On this target the binder covers a mostly helical patch, rich in oily side chains and edged with positive charge. The target is an RNA polymerase sigma24 factor from Pseudonocardiaceae, and the sequence shown may be one domain of it. Sigma factors guide RNA polymerase to promoters. The binder is a nanobody, a single antibody domain that makes contact through three loops (CDR1, CDR2 and CDR3) and parts of its framework. Every structure and every effect on binding described here was computed with a structure prediction model; none was measured.

Target sequence: MPDARFEEFVRAQSPGLLRLAFLLVNDRGYAEDLVQTALLRTALRWHRVLEHPEAYARQVLVNLARDRWRRVKRRVVEQPLNDVVAPPDPSDHARSVVNQQAVRQAVAALPQRQREVVVLRFFADLSVAETAQTMGITEGTVKSQTHRALLLLRQSLDGSETFQEANDVH
Starting binder sequence: EVQLVESGGGLVQTGGSLRLSCTASGSISIFQVMGWYRQVPGTQYELVAGIDSDGNTFYEDSVKGRFTISRDNAKNTLYLQMNSLKPEDTGMYYCAGFNFGGFSGSWGQGTQVTVSS

Here is the predicted structure of the unmutated complex.
């Protein structure tokens, strides 16, 4: 039976959980299903997880997203985890201000491990240690995957869908 | 928007040192992660070094022990101290910063580093 505290938790946390789920799975309908499942599991454990229900719901969501990735991989369907981010035209000047849509698309195109790291570290604000624990990897691996992700993001965002403010000035 | 401007590049002989600076038009504390990238024309960008807002650093293996990244929030400046330079370090060096919560990032125009043999 839901109580007023759980209903307030759902209202307060659902937008953030949905954003996190969408960044993890890049599928709006599936992201909504994952959030509903994570919230249901949180409700079933509400009595013990009340001190940290946000962390519990987030952990459940990440685990559910991993089960999806594992099942998709076993069906030999390669989602855009390996999809090429088309390199931008190198004739553009390198200085740019990157817009929100381009960043969102580039994160969605990251390989699975690198997408997990970026999403957990910088959208969910987990520490390196917390991210390592959530992903079941070492802190060193979290750091290296972060920087590999940044390299891919730089390559993806250089001049493709971003405004080229240096060009606008001239 | 926060603009980034690199400086400190130049021509240096093998074994020399340079200090690159990246000065922001606003507070660099907005960036959750910053880094230095380099490119030789016609090649892919290479991440040289990175630093996040918690002070965690990363170095590409070929520069580890020779380069040091640091940031000074009071001066809104990111630094790259480059020691024991090699011809392989030649390239255009770019500063970048990301604010993922705001889905934004900034890049500089680059500063040329040329290491002669």
């Amino acid at each position: 039976m839901p109580d007023a505290r759980f209903e307030e938790f759902v209202r307060a946390q659902s937008p953030g959980l949905l954003r996190l789920a969408f960044l993890l799975v890049n599928d709006r309908g599936y992201a909504e299903d994952l959030v509903q499942t994570a919230l249901l599991r949180t409700a079933l454990r509400w009595h013990r997880v009340l001190e940290h229900p946000e962390a519990y719901a987030r952990q459940v969501l990440v685990n559910l997203a991993r089960d999806r990735w594992r099942r998709v991989k076993r069906r030999v369907v390669e989602q855009p985890l390996n999809d090429v981010v088309a390199p931008p035209d190198p004739s553009d000047h390198a200085r740019s201000v990157v817009n929100q849509q381009a960043v969102r698309q580039a994160v969605a195109a990251l390989p699975q491990r690198q997408r997990e790291v970026v999403v957990l570290r910088f959208f969910a604000d987990l520490s390196v240690a917390e991210t390592a624990q959530t992903m079941g990897i070492t802190e060193g691996t979290v750091k290296s995957q972060t920087h590999r992700a940044l390299l891919l993001l730089r390559q993806s965002l250089d001049g493709s869908e971003t405004f080229q403010e240096a060009n606008d000035v001239h | 928007e926060v603009q980034l401007v690199e400086s400190g590049g130049g021509l240096v002989q093998t074994g020399g040192s340079l200090r690159l600076s990246c000065t922001a038009s606003g507070s660099i504390s907005i960036f959750q992660v910053m880094g230095w990238y380099r490119q030789v024309p016609g090649t892919q960008y290479e991440l040289v070094a990175g630093i996040d807002s918690d002070g965690n650093t990363f170095y590409e293996d070929s520069v580890k022990g020779r380069f040091t990244i640091s940031r000074d929030n009071a001066k809104n400046t990111l630094y790259l101290q480059m020691n024991s330079l090699k011809p392989e370090d030649t390239g255009m060096y770019y500063c970048a910063g990301f604010n993922f919560g705001g889905f934004s990032g900034s890049w500089g125009q680059g500063t040329q580093v040329t290491v002669s043999s």

Binder residues are numbered sequentially along the chain shown. In the starting model, CDR3 supplied much of the oily contact: the binder's F98 lay against the target's L150, L153 and L157, and its F100 met V118, F122, F123 and L153. From CDR1, Q32 and V33 reached the target's F122. In CDR2, D52 formed a salt bridge with the target's R121, while N56 and F58 sat nearer K143, S144 and H147. This starting design was the first current lead.

The first variant carried Q32→N/F100→L. In the current lead, Q32 in CDR1 packed against the target's F122, and F100 in CDR3 filled space among V118, F122, F123 and L153. Carrying Q32→N/F100→L, the binder was predicted to be impaired in binding in relation to the current lead, which therefore stayed in place. The model gave no placement firm enough to read new contacts from. Both new side chains are smaller, and leucine lacks an aromatic ring, so lost packing is a plausible cause, though the two changes cannot be separated.

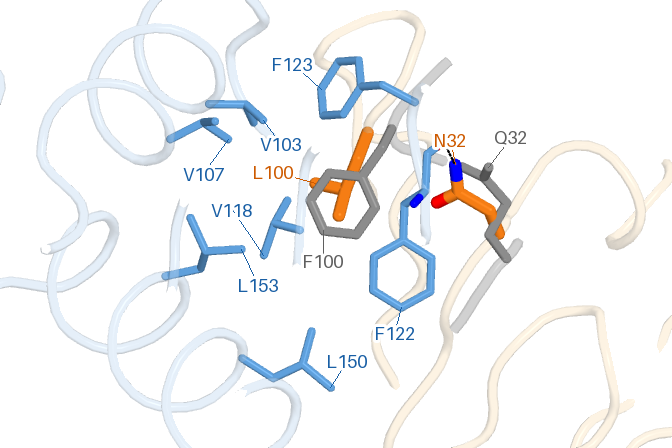
Close-up of Q32→N/F100→L, with the old side chains gray, the new ones orange, and target residues including F122, F123 and L153 blue. Here and below, any dashes link polar atoms that lie close in one sampled model; the text counts only contacts that most of the models share.

The next variant combined D52→N/S106→K. D52, in CDR2, held the salt bridge to the target's R121; S106, in CDR3, had no steady contact with the target. Relative to the current lead, D52→N/S106→K made the binder a much poorer predicted binder of the target, and neither change was kept. No reliable new contacts could be read. Asparagine has no charge with which to replace the salt bridge, a likely part of the loss, but the added lysine may also have contributed.

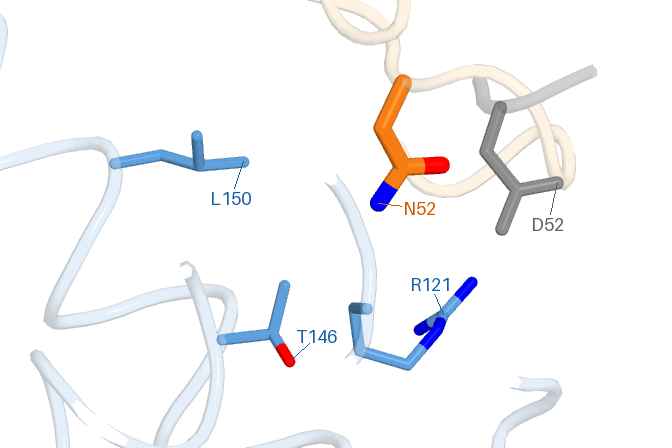
Close-up of D52→N near the target's R121, T146 and L150.

Then came F58→H/F98→A. F58 in CDR2 packed on the target's S144 and H147, and F98 in CDR3 on its L150, L153 and L157. With F58→H/F98→A in place, the target was predicted to be engaged far worse than by the current lead, so the lead was unchanged. The binding arrangement was too uncertain to describe. Alanine is much smaller than phenylalanine and would leave much of the oily contact unfilled, which may explain the result, but histidine at 58 is not cleared of blame.

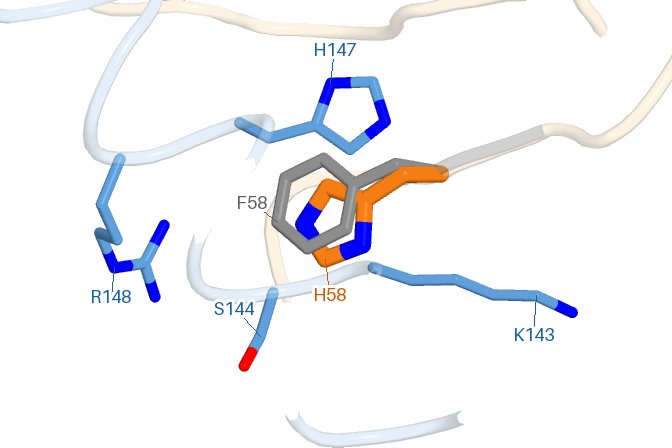
Close-up of F58→H, with the variant laid onto the earlier design's pose, near the target's K143, S144 and H147.

Another variant had Q32→R/F98→Y/S104→K. Q32 touched the target's F122, F98 packed on L150, L153 and L157, and S104 in CDR3 made no steady contact. Applied to this binder, Q32→R/F98→Y/S104→K was predicted to be strongly detrimental to binding the target, and the lead stood. Again the model offered no dependable contacts. Two new positive charges and a hydroxyl on a buried ring may suit an oily patch with nearby arginines poorly; which mattered most is unknown.

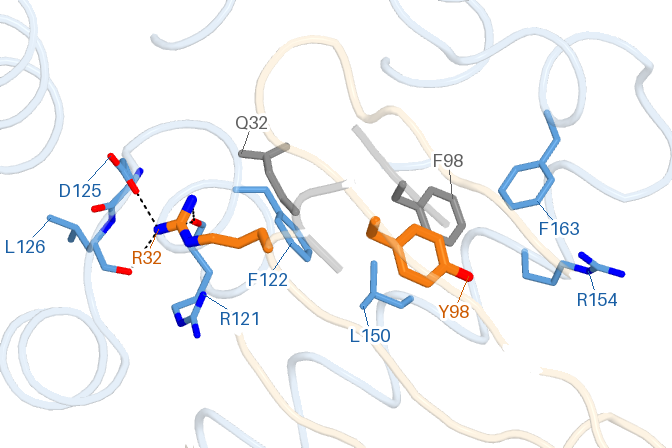
Close-up of Q32→R and F98→Y, with target residues including F122, L150 and R154.

F58→M was then tried alone. The phenylalanine packed on the target's S144 and H147. Following F58→M, predicted binding to the target was essentially unaltered, and the current lead kept F58. The pose shifted: M58 packed on the target's K143 and S144, and the binder's framework Y45 gained contact with L151. Methionine is also oily and fairly large, so it probably filled the space about as well.

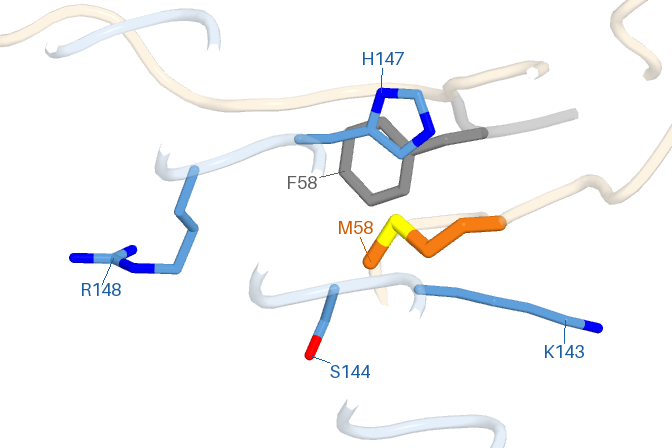
Close-up of F58→M near the target's K143, S144 and H147.

The following variant joined Q32→F/F58→Q/G105→R. Q32 lay on the target's F122, F58 on S144 and H147, and G105 in CDR3 had no steady contact. Carrying Q32→F/F58→Q/G105→R, the binder was predicted to be severely impaired in binding in relation to the current lead, and none of the three was adopted. No trustworthy interface emerged. Glutamine gives up oily surface at 58, and arginine brings bulk and charge at 105; either could have hurt, and the phenylalanine at 32 did not make up for it.

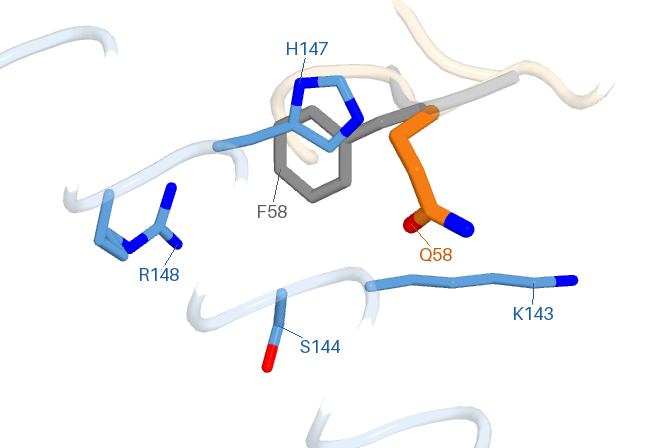
Close-up of F58→Q, with the variant laid onto the earlier design's pose, near the target's K143, S144 and H147.

F58→M/G102→L/S104→I came next. F58 made its usual contacts with the target's S144 and H147, while G102 and S104, both in CDR3, had no steady ones. Relative to the current lead, F58→M/G102→L/S104→I made the binder a better predicted binder of the target, so all three changes were carried forward. M58 now packed on the target's K143, S144 and H147, L102 and I104 lightly met F163, and Y45 gained contact with L151. Since F58→M alone had been neutral, the gain seems to need one or both of the oily CDR3 changes, perhaps through added contact near F163.

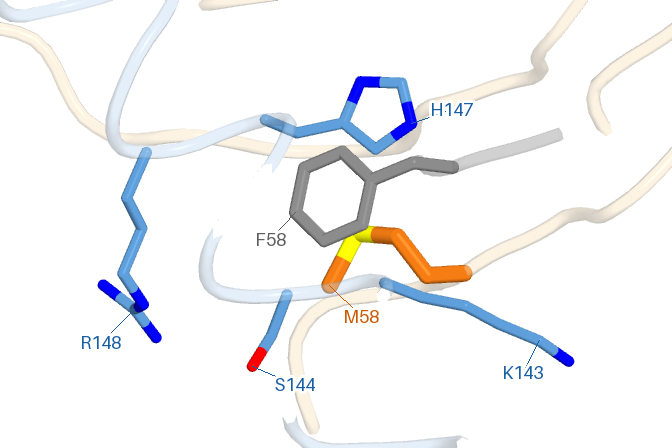
Close-up of F58→M near the target's K143, S144 and H147.

On this new lead, Q32→Y/I51→Q/F103→I was tried. Q32 packed on the target's F122, I51 in CDR2 grazed H147, and F103 in CDR3 packed on V103, F123 and F163. With Q32→Y/I51→Q/F103→I in place, the target was predicted to be engaged far worse than by the current lead, which was retained. No new contacts could be trusted. Swapping oily isoleucine for polar glutamine, or an aromatic ring for isoleucine, could each have cost packing, but the variant does not tell them apart.

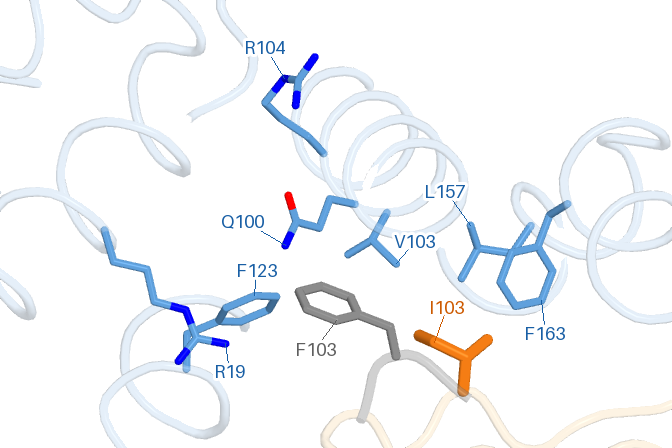
Close-up of F103→I, with target residues including V103, F123 and F163.

Two CDR2 changes followed, N56→D/M58→F. N56 packed on the target's V128 and K143, and M58 on K143, S144 and H147. Applied to this binder, N56→D/M58→F was predicted to be detrimental to binding the target, and the lead kept N56 and M58. The pose shifted, yet both new residues touched the same target residues as the old ones. The contacts therefore do not explain the loss.

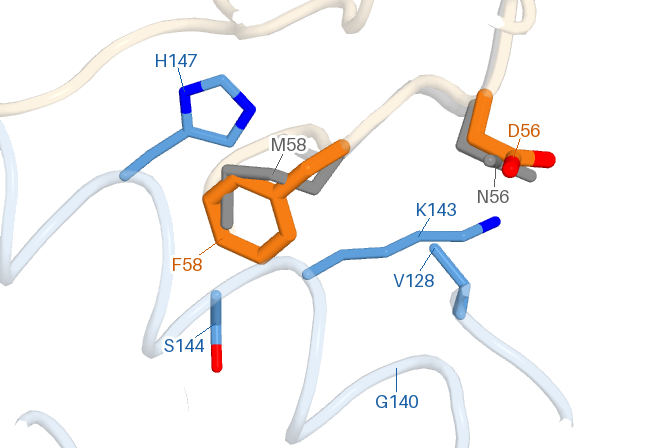
Close-up of N56→D/M58→F near the target's V128, K143, S144 and H147.

The next variant held I51→L/A96→S/F100→R. I51 grazed the target's H147, A96 in CDR3 grazed L150, and F100 packed on V118, F122, F123 and L153. Following I51→L/A96→S/F100→R, predicted binding to the target was sharply reduced, so the lead did not change. The model could not settle the interface. A charged arginine in place of an aromatic ring among oily residues is the most obvious suspect, though it was not tested alone here.

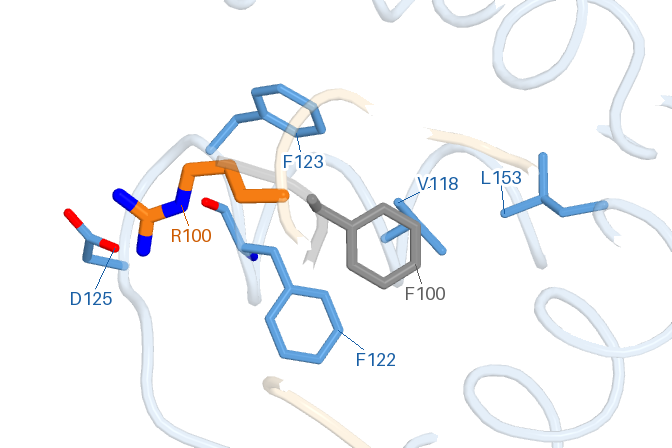
Close-up of F100→R, with the variant laid onto the earlier design's pose, near the target's V118, F122, F123 and L153.

F103→Y was made by itself. F103 packed on the target's V103, F123 and F163. Carrying F103→Y, the binder was predicted to be about unchanged in binding in relation to the current lead, and F103 stayed. The pose shifted and Y103 kept only the contact with V103. Tyrosine retains the aromatic ring, and the contacts it gave up appear to have mattered little.

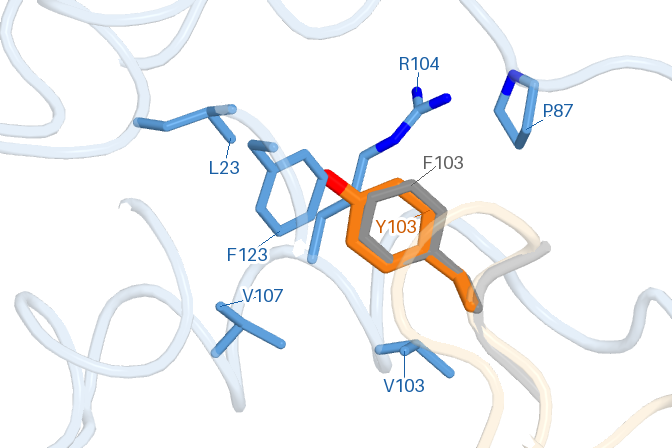
Close-up of F103→Y, with the old binder laid onto the new pose, near target residues including V103 and F123.

F98→S/S106→A revisited the binder's F98, which packed on the target's L150, L153 and L157; S106 had no steady contact. Relative to the current lead, F98→S/S106→A made the binder a much poorer predicted binder of the target, and both changes were dropped. No confident set of contacts replaced the old one. Serine is small and polar, so a loss of oily packing at 98 is the likelier reason.

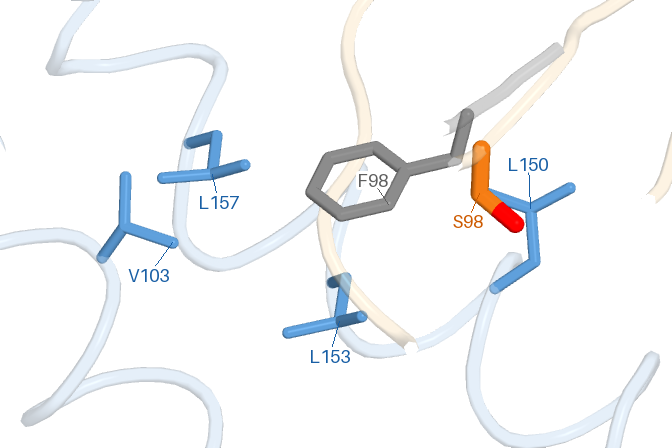
Close-up of F98→S, with the variant laid onto the earlier design's pose, near the target's V103, L150, L153 and L157.

F100→R/F103→I altered two CDR3 rings at once. F100 packed on the target's V118, F122, F123 and L153, and F103 on V103, F123 and F163. With F100→R/F103→I in place, the target was predicted to be engaged far worse than by the current lead, which remained. The new interface could not be read. Placing a charge in the oily pocket around 100 probably hurt, but the share due to isoleucine is unknown.

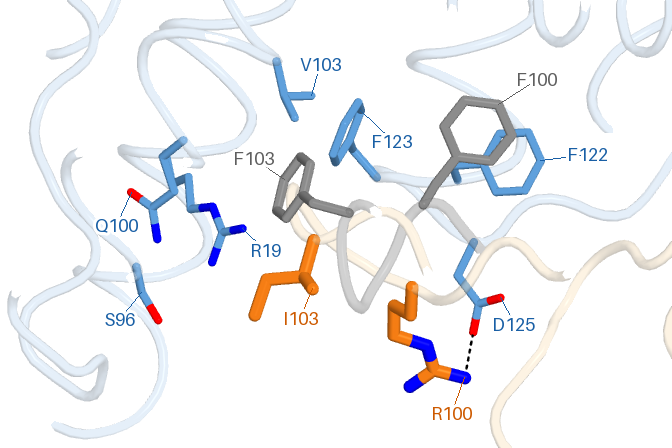
Close-up of F100→R/F103→I, with target residues including V103, F122 and F123.

F103→G then removed the whole side chain at 103, where phenylalanine had packed on the target's V103, F123 and F163. Applied to this binder, F103→G was predicted to be beneficial for binding the target, and G103 joined the lead. The pose shifted: G103 only brushed N99, Q100 and V103, the backbone of the binder's G101 gained a hydrogen bond to the target's Q100, and V33 exchanged contact with T146 for L150. With less bulk at 103, the loop may have been freer to settle.

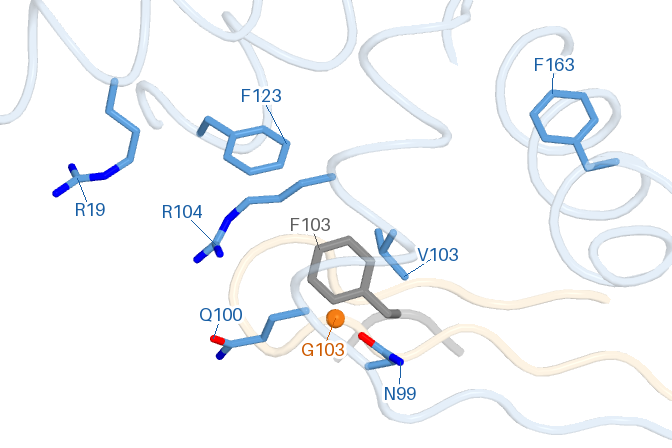
Close-up of F103→G, with target residues including Q100, V103, F123 and F163.

Three CDR3 changes came together in G101→S/L102→F/S106→A. G101 made its backbone hydrogen bond to the target's Q100, L102 lightly touched the same residue, and S106 had no steady contact. Following G101→S/L102→F/S106→A, predicted binding to the target was about unaltered, so the lead kept its own residues. S101 preserved the backbone hydrogen bond, F102 still only grazed Q100, and A106 packed on the target's S96. With the main contacts maintained, a neutral result is unsurprising.

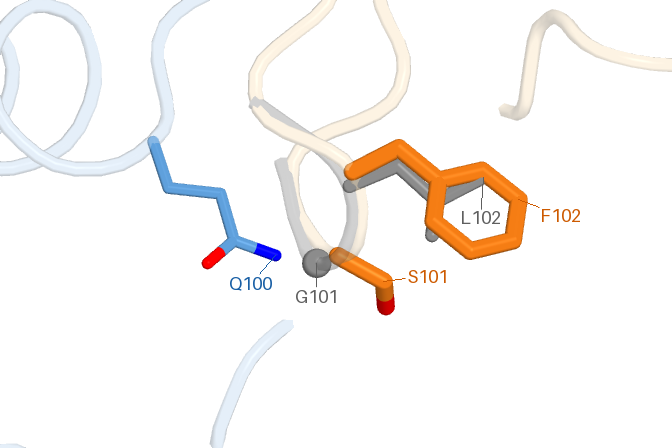
Close-up of G101→S/L102→F near the target's Q100.

G101→R/G105→A changed two glycines in CDR3: G101, with its backbone hydrogen bond to the target's Q100, and G105, with no steady contact. Carrying G101→R/G105→A, the binder was predicted to be improved in binding in relation to the current lead, and both changes were carried forward. The side chain of R101 made a hydrogen bond to the backbone of the target's F122 and packed on F123, while A105 packed on F163. As the pose shifted, Q32 also gained a hydrogen bond to the backbone of F122, and Y37 one to that of L150 along with packing on R154. Contacts with L151 from Y37 and Y45, and with K143 from M58, were lost. The new polar and oily contacts may together account for the gain, but the two changes were not separated.

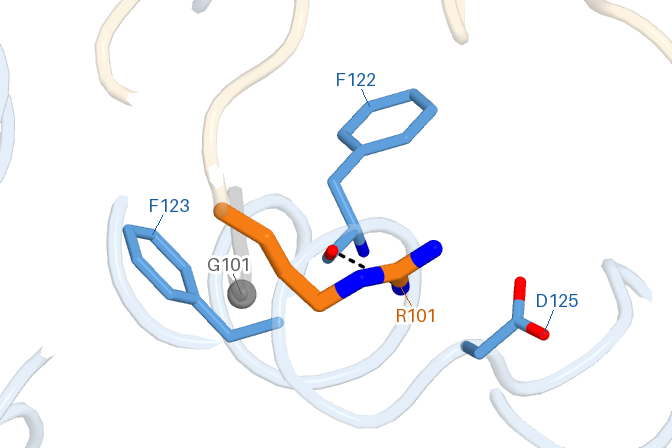
Close-up of G101→R near the target's F122, F123 and D125.

M58→F/G103→F returned phenylalanine to two positions. M58 now packed on the target's T146, H147 and L150, and G103 brushed N99, Q100 and V103. Relative to the current lead, M58→F/G103→F made the binder a roughly equivalent predicted binder of the target, so M58 and G103 stayed. F58 kept the same contacts as M58, and F103 packed on Q100, V103, R104 and F123. The extra contact at 103 brought no predicted gain, and the contacts do not show why.

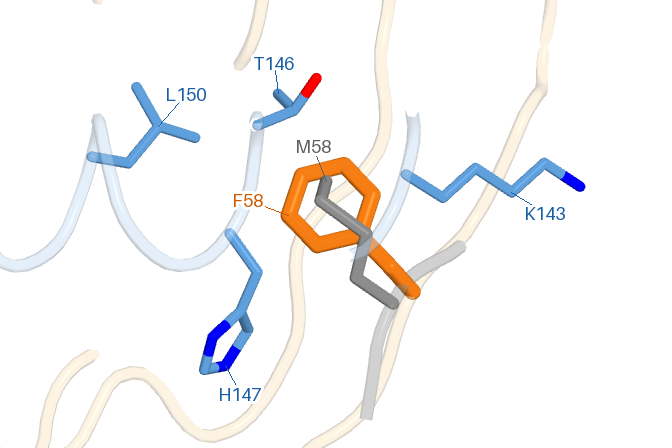
Close-up of M58→F near the target's K143, T146, H147 and L150.

T57→S/F100→G was also tried. T57 in CDR2 grazed the target's K143, and F100 packed on V103, V107, V118, F122, F123, L150 and L153. With T57→S/F100→G in place, the target was predicted to be engaged far worse than by the current lead, and neither change was taken up. No dependable contacts remained to describe. Glycine has no side chain to fill that oily pocket, the likely main cause, since threonine to serine is a milder change at a lightly touching position.

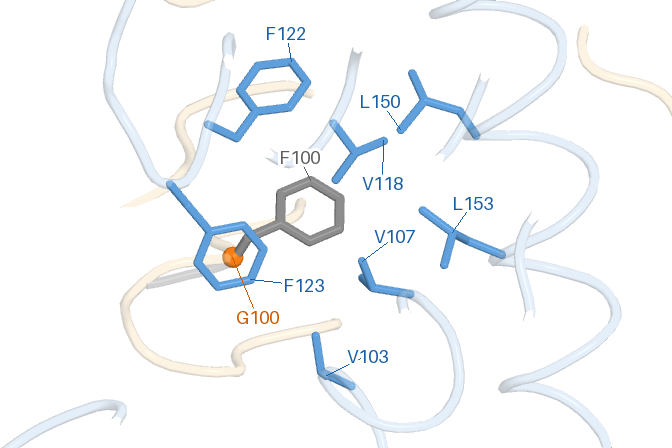
Close-up of F100→G, with the variant laid onto the earlier design's pose, near target residues including V118, F122, F123 and L153.

The best design overall was thus the lead carrying F58→M/G101→R/G102→L/F103→G/S104→I/G105→A, predicted to bind far better than the starting design.

Best binder sequence: EVQLVESGGGLVQTGGSLRLSCTASGSISIFQVMGWYRQVPGTQYELVAGIDSDGNTMYEDSVKGRFTISRDNAKNTLYLQMNSLKPEDTGMYYCAGFNFRLGIASWGQGTQVTVSS

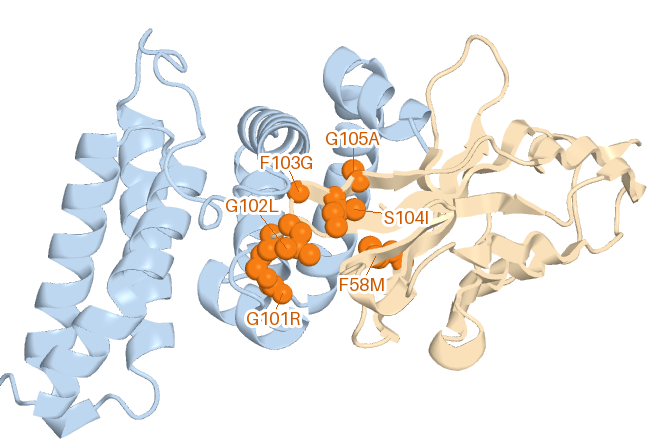
The whole final complex, with the target pale blue, the binder pale orange, and the side chains that differ from the start shown as orange spheres.

What this target wants, according to the predictions, is first an oily, aromatic anchor from CDR3. They favor phenylalanine at 100, among the target's V103, V107, V118, F122, F123, L150 and L153; leucine, arginine and glycine there all appeared in losing variants. They also favor phenylalanine at 98, against L150, where alanine, serine and even tyrosine came with large losses. Each of these changes had company, so the lesson is strong but not isolated.

Around that anchor, the predictions favor a negative charge at 52 to pair with the target's R121, and glutamine at 32, which reaches F122; asparagine, arginine, phenylalanine and tyrosine at 32 were all in losing combinations. At 58, methionine or phenylalanine looks suitable, while histidine and glutamine were seen only in poor variants. Asparagine is the safer choice at 56, since aspartate was tried only once, in a weaker pair. Arginine at 101 with alanine at 105, and leucine at 102 with isoleucine at 104, are favored as pairs rather than as proven single changes.

Position 103 does not need bulk: glycine helped when tried alone, tyrosine was neutral, and phenylalanine was later tolerated alongside another change. The things to avoid are small or charged residues at 98 and 100, loss of the charge at 52, and extra positive charge placed without a partner, since lysine at 104 or 106 and arginine at 32 or 105 appeared only in variants predicted to be far worse.